# Editing a nanobody against a Luteitalea four helix bundle protein

The target was a four helix bundle protein from Luteitalea.

Target sequence: MSTQPRDLTERSLQFSRDLLLFIEREQERRVFPPRLLDQLMRAGTSIGAQNAEADSAISRKHLLSLRARALQEATETQYWLKVLASADRSDSAESIQKLTGQASELVAILTTCVKRLRGQ

Starting nanobody, numbered sequentially along the chain: QVQLQESGGGLVQAGGSLRLSCAASGSLSWMAEAGWYRQAPGKQRELVAHSFSGGITYYADSVKGRFTISRDNAKNTVYLQMNSLKPEDTAVYYCNALLVFSNSHHGDYWGQGTQVTVSS

A model of the two together, with the target as the first chain:
Amino acid sequence: MSTQPRDLTERSLQFSRDLLLFIEREQERRVFPPRLLDQLMRAGTSIGAQNAEADSAISRKHLLSLRARALQEATETQYWLKVLASADRSDSAESIQKLTGQASELVAILTTCVKRLRGQ
Amino acid sequence: QVQLQESGGGLVQAGGSLRLSCAASGSLSWMAEAGWYRQAPGKQRELVAHSFSGGITYYADSVKGRFTISRDNAKNTVYLQMNSLKPEDTAVYYCNALLVFSNSHHGDYWGQGTQVTVSS
């Protein structure tokens, strides 16, 4: 058994944990506006919330709706991380780049899942 | 190196049953989706059954009620239980899977195929 994530819910939970640690540190540093960090936190943690709800989906249409919402949240998260990267005047660049990579990976796999659900 | 290996094909009389297996090998985190396609001589490859991320399934009309797709996520293996086989089911059966790796990459993979022949 691998110690790696075993599904989208576990993968997006790991992202949520990494994001919360980052946001906690940035709140202490006071470089970014608190409302911007709140937007990032809401969108980023919502990816996993939608994927967790998808574990209980009862129809293809319902599953598609939930994966599409997770994709929308992952895309919004990418945008907020781009905003942080463009405004960064501190040592946060490496952390933002790591989170951006993780969000982009979630976008990529969710995009594939949504396309397959739609093509049937 | 990542491989999908099918097994369980063979010759069976009409009305009989076969169980196909397809195991993913390599350093993957999980099998996100998996499905079975088939191709008879002179025909286009067609989707037979698919197991989406989250456990929802799809079946082609020609196999509904006779074929059952299932997965063993611990073994990274997908199965196709084929009951009430007809001569029209004669084809090479290919597994297809969306595999997610520990380094956060993902991709679509195909097996080499296993022959199923249903005699009248």

All structures and binding effects here came from computation, not measurement.

(1) With S53L+I56S in place, the binder was predicted to fall far short of the starting design, which served as the template. In CDR2, S53 had hydrogen bonded to target R67 through both backbone and side chain, while I56 lay against target I58, S59, R60 and L63. The variant could not be placed reliably on the target. Leucine lacks serine's hydroxyl, and serine offers little of isoleucine's nonpolar surface, so either edit could have done the damage.

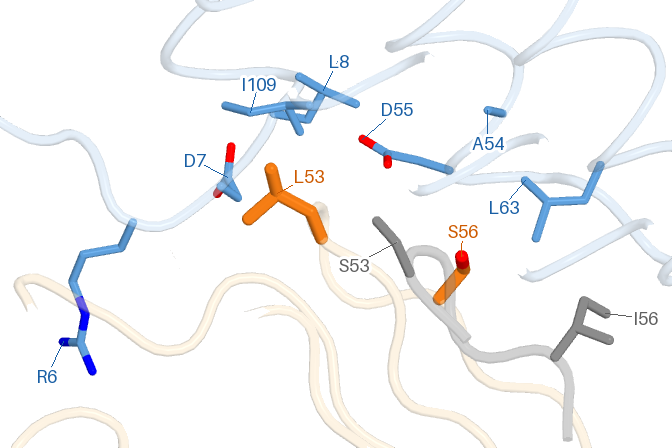
S53L+I56S near target A54, D55 and L63, with old side chains in gray, new ones in orange and target residues in blue. Dashes in these pictures mark polar contacts in a single prediction; the discussion ignores those that don't recur across predictions.

(2) For H50D+V100A, predicted binding suffered badly. H50 in CDR2 had only grazed target R116, and V100 in CDR3 had rested on target I109. An aspartate near an arginine might look attractive, but no dependable binding arrangement emerged to show a salt bridge. Alanine may have been too short to cover the target's isoleucine, though the blame could not be divided between the edits.

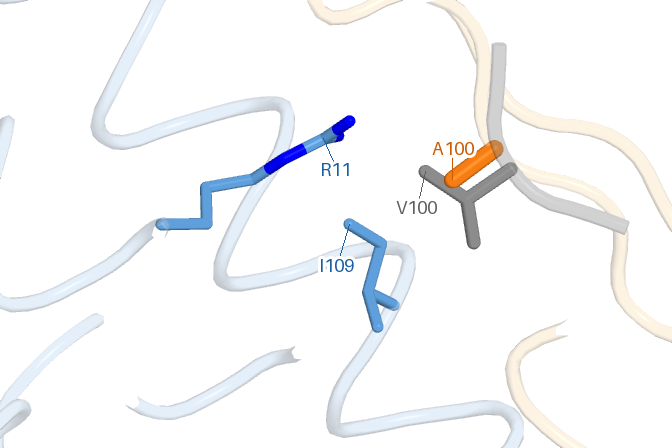
V100A with target R11 and I109.

(3) Carrying N103L+S104D, the binder was expected to bind much less readily. In CDR3, N103 had lacked a steady partner, and its leucine replacement reached target R11 and Q102. S104 had hydrogen bonded to target E105, which the aspartate hardly touched. Repulsion between these acidic side chains may have outweighed both the leucine's packing and new hydrogen bonds elsewhere, to target P5 and R6.

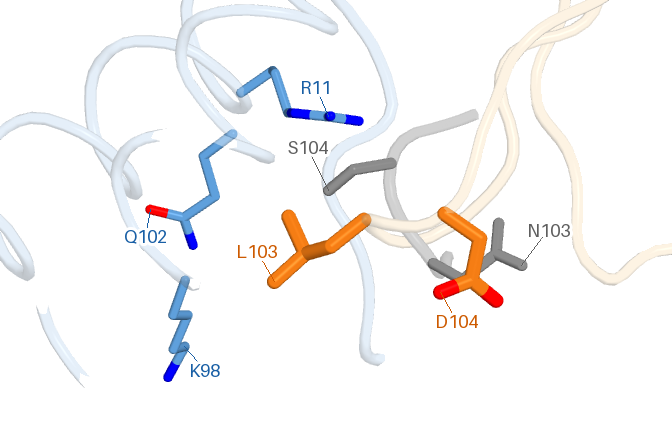
N103L+S104D with target R11, K98 and Q102, the old binder laid onto the new pose.

(4) The prediction for W30F+S104G was binding about level with the template. In CDR1, phenylalanine kept tryptophan's contacts with target R6, D7, L8 and R11 but missed P5. Glycine gave up the hydrogen bond to target E105, while the backbone of binder F101 gained one to target R11. Losses and gains may have cancelled out, and neither edit was carried forward from this variant.

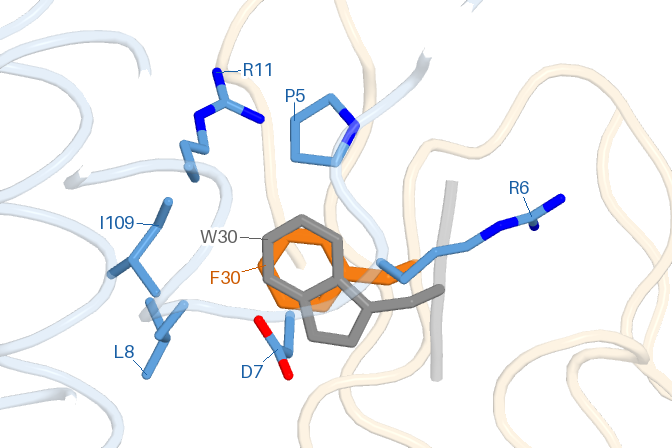
W30F with target P5, R6, D7, L8 and R11.

(5) Applied to the template, V100T+D108Q was predicted to be highly detrimental. These CDR3 positions had supplied packing against target I109 and a salt bridge to target R116, respectively, and the variant yielded no trustworthy complex. Threonine is shaped like valine but brings a hydroxyl to a nonpolar contact, and glutamine has no charge to pair with arginine. Either change could have mattered.

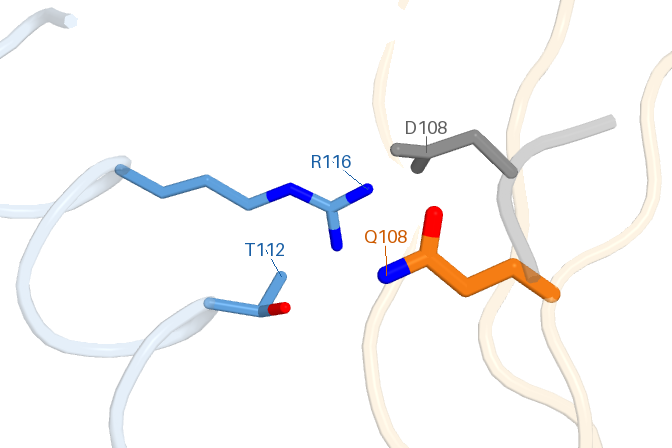
D108Q with target T112 and R116.

(6) With V100L+H106R, the modelled binder greatly underperformed the template. V100 and H106 had both leaned on target I109, with the histidine also covering target A108. The new arrangement was too uncertain to read contacts from. Alanine, threonine and leucine at position 100 had now all accompanied large setbacks, suggesting a close fit for valine, although each came with another edit.

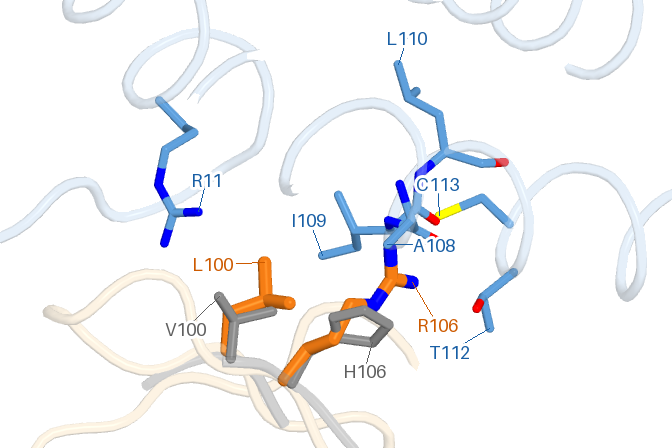
V100L+H106R with target A108, I109 and T112, the variant laid onto the earlier design's pose.

(7) In the case of W30F+G55A, predicted binding improved, and the variant became the template. F30 again sat against target R6, D7, L8 and R11, while position 55 in CDR2 had no steady contact before or after. Binder H50 settled against target R116 and binder S53 against target L63, though the S53 backbone bond to target R67 and the S104 bond to target E105 disappeared. Alanine may have steadied CDR2, since it restricts the backbone more than glycine does, but its effect was not isolated.

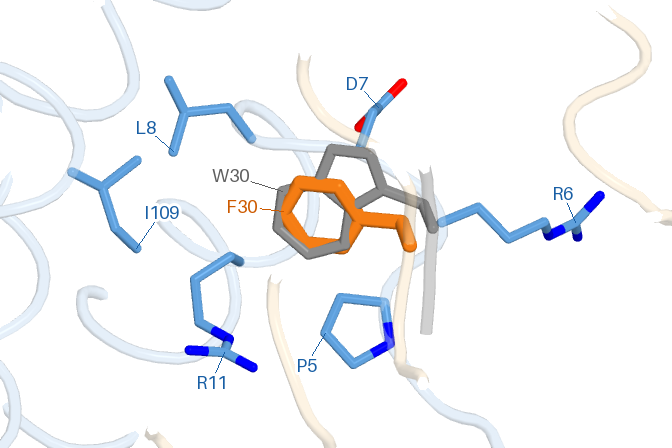
W30F with target residues P5 through L8, R11 and I109.

(8) Given L28F+F52I, the binder was predicted to bind far less readily than the new template. L28 in CDR1 had only brushed target Q4, and phenylalanine there found no lasting partner. In CDR2, F52 had spanned target R60, R116 and L117, whereas isoleucine met only target L63. Neighbouring S53 also lost its hold on target L63 and R67. A broad aromatic ring probably suited the long arginine side chains better than a compact, branched group did.

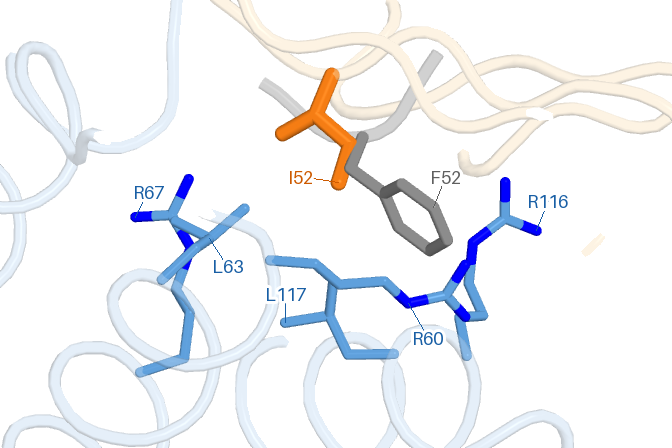
F52I with target R60, L63, R67, R116 and L117.

(9) The computed verdict on S29L+E33F, both in CDR1, was much weaker binding. S29 had hydrogen bonded to the backbone of target P5, and leucine replaced that bond with packing against target Q4 and P5. E33, by now only lightly touching target C113 and R116, became a ring lying against both and against target T112. The added contact apparently could not make up for a lost hydrogen bond, the removal of a negative charge near the arginine, or both.

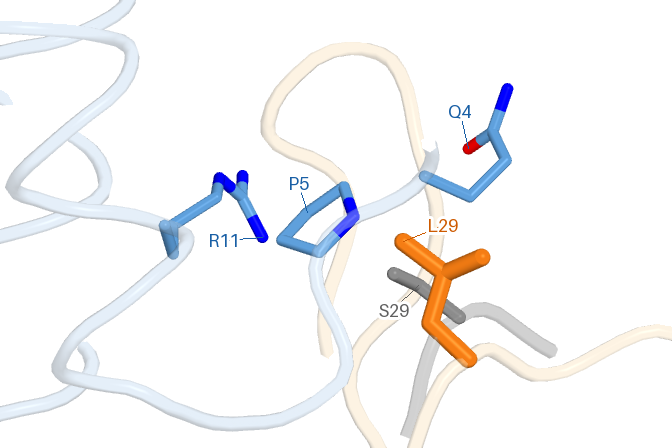
S29L with target Q4, P5 and R11.

(10) With H50Y+H106W installed, the binder was predicted to trail far behind the template. Tyrosine kept histidine's contact with target R116, but tryptophan left target A108 and stretched across I109, D7, L8 and R11. The whole binder shifted. Its framework residue Y37 gained hydrogen bonds to target R116 and Q120, while S29 lost its bond to target P5 and F30 let go of target L8 and R11. The bulky tryptophan may have competed for the patch that F30 had occupied.

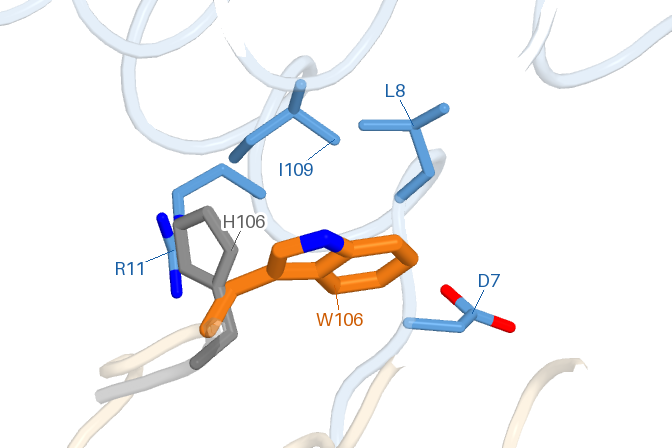
H106W with target D7, L8, R11 and I109, the old binder laid onto the new pose.

(11) As for A32E+S104G, predicted binding was essentially unaffected, and the template stayed. A32 in CDR1 had made no steady contact, whereas glutamate reached target L8 and C113 and formed a salt bridge with R67. Position 104 still only skimmed target R11 and E105. Meanwhile F30 lost target R11, and H50 and F52 lost target R116, which may have offset the new salt bridge.

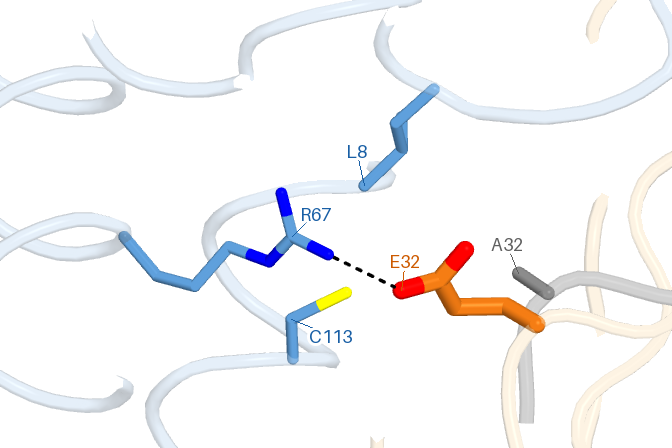
A32E with target L8, R67 and C113.

(12) Bearing L28V+H105G, the binder was expected to bind more readily, and it became the template. Valine grazed target Q4 just as leucine had. In CDR3, H105 had scarcely reached target E105, but glycine hydrogen bonded to it through the backbone, and binder F30 gained contact with target P5. Removing the side chain may have let the loop approach the helix more comfortably, although L28V could also have contributed.

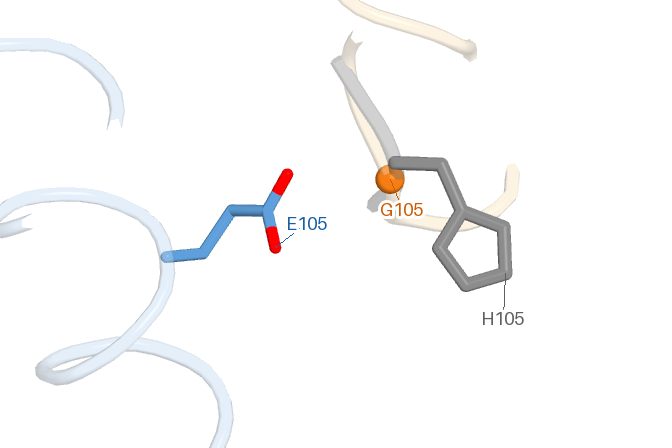
H105G with target E105.

(13) For F30A+I56V, the prediction was sharply weakened binding. F30 had covered target P5, R6, D7, L8 and R11, of which alanine retained only D7. Valine at position 56 kept target I58, R60 and L63 but lost S59, and the hydrogen bond from binder S53 to target R67 went too. Both edits trimmed well-packed nonpolar side chains, probably leaving too little surface buried.

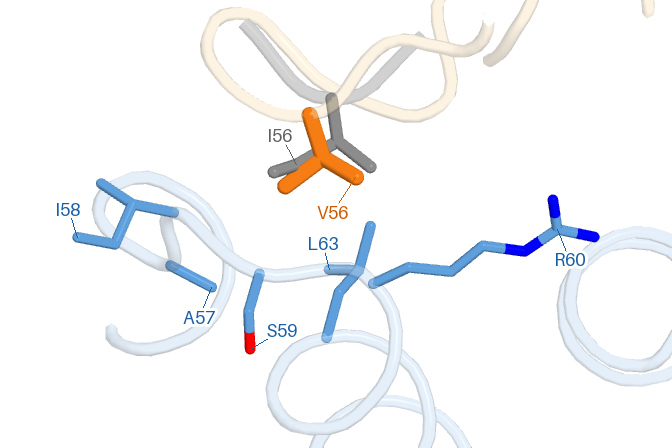
I56V with target A57, I58, S59, R60 and L63.

(14) Introduced into the template, S53V+G105R was predicted to be detrimental. Valine preserved serine's contact with target L63 but had no hydroxyl for target R67. Arginine at position 105 lost glycine's backbone bond to target E105 and formed no salt bridge in return, despite the opposite charges. Losing either hydrogen bond might have accounted for the decline.

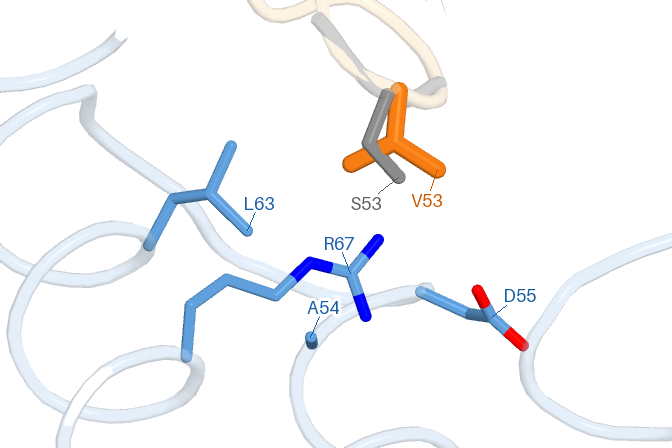
S53V with target A54, D55, L63 and R67.

(15) With S53Y+F101D in place, the modelled binder fared far worse than the template. Tyrosine lay against target D55, abandoning serine's contacts with target L63 and R67. Position 101 in CDR3 stayed in only glancing contact with target R11, but nearby G105 lost its backbone bond to target E105. Tyrosine may have been too large for the serine's site, and aspartate may have disturbed CDR3.

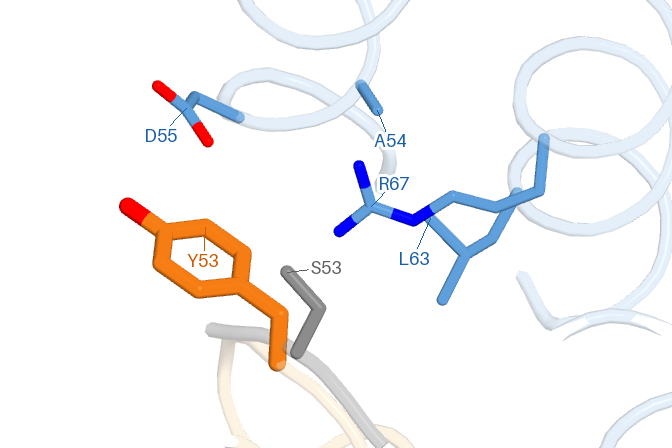
S53Y with target A54, D55, L63 and R67.

(16) Under S104G+H106G, predicted binding improved, and both edits were kept. G104 lightly touched target R11 and E105, as serine had, and also I109. H106 had by then been hydrogen bonding to target E105 and lying against it and I109, whereas glycine only brushed I109. The G105 backbone bond vanished as well. These contacts did not explain the gain, though a run of glycines might have relieved strain in the loop.

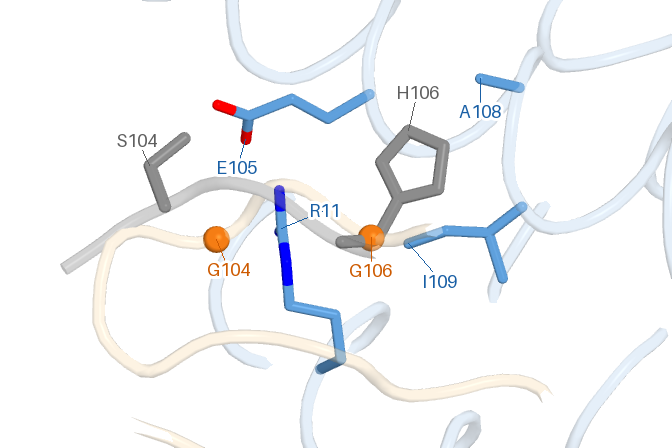
S104G+H106G with target R11, E105, A108 and I109.

That last variant was the best overall. It carried L28V+W30F+G55A+S104G+H105G+H106G, had a confidently modelled interface, and was predicted to bind far better than the starting nanobody.

Final sequence: QVQLQESGGGLVQAGGSLRLSCAASGSVSFMAEAGWYRQAPGKQRELVAHSFSGAITYYADSVKGRFTISRDNAKNTVYLQMNSLKPEDTAVYYCNALLVFSNGGGGDYWGQGTQVTVSS

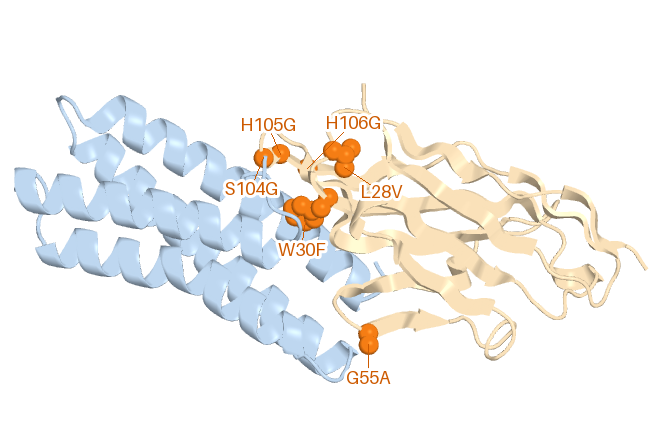
The final complex, with the target in pale blue, the binder in pale orange and side chains that differ from the start as orange spheres.

The predictions favored a binder with aromatic rings at positions 30 and 52. F30 covered target P5 through L8 and R11, a patch that also accepted tryptophan, and F52 lay across target R60, L63, R116 and L117. Branched nonpolar side chains filled in around them, with I56 on target I58, S59, R60 and L63, L98 on target T112, and V100 on target I109.

The favored polar contacts centred on target R116, which took a salt bridge from binder D108 and a hydrogen bond from N96, with E33 nearby on target C113. Binder S29 and framework N73 hydrogen bonded to the target's P5 and R6 stretch. A small serine seemed to suit position 53, perhaps as much for its size as for its hydroxyl, since the final design touched target L63 there without the bond to R67. At binder positions 104 to 106, the predictions favored glycines, even at the cost of contacts.

Because edits came in pairs, the warnings are inferences. The predictions went against variants that cut down F30, F52 or I56, replaced V100, enlarged S29 or S53, removed the charge at 33 or 108, put an acid at 104 beside target E105, or added bulk at 105 or 106. They favored keeping the aromatic and nonpolar anchors and the partners of target R116, with a small, flexible stretch of CDR3 beside them.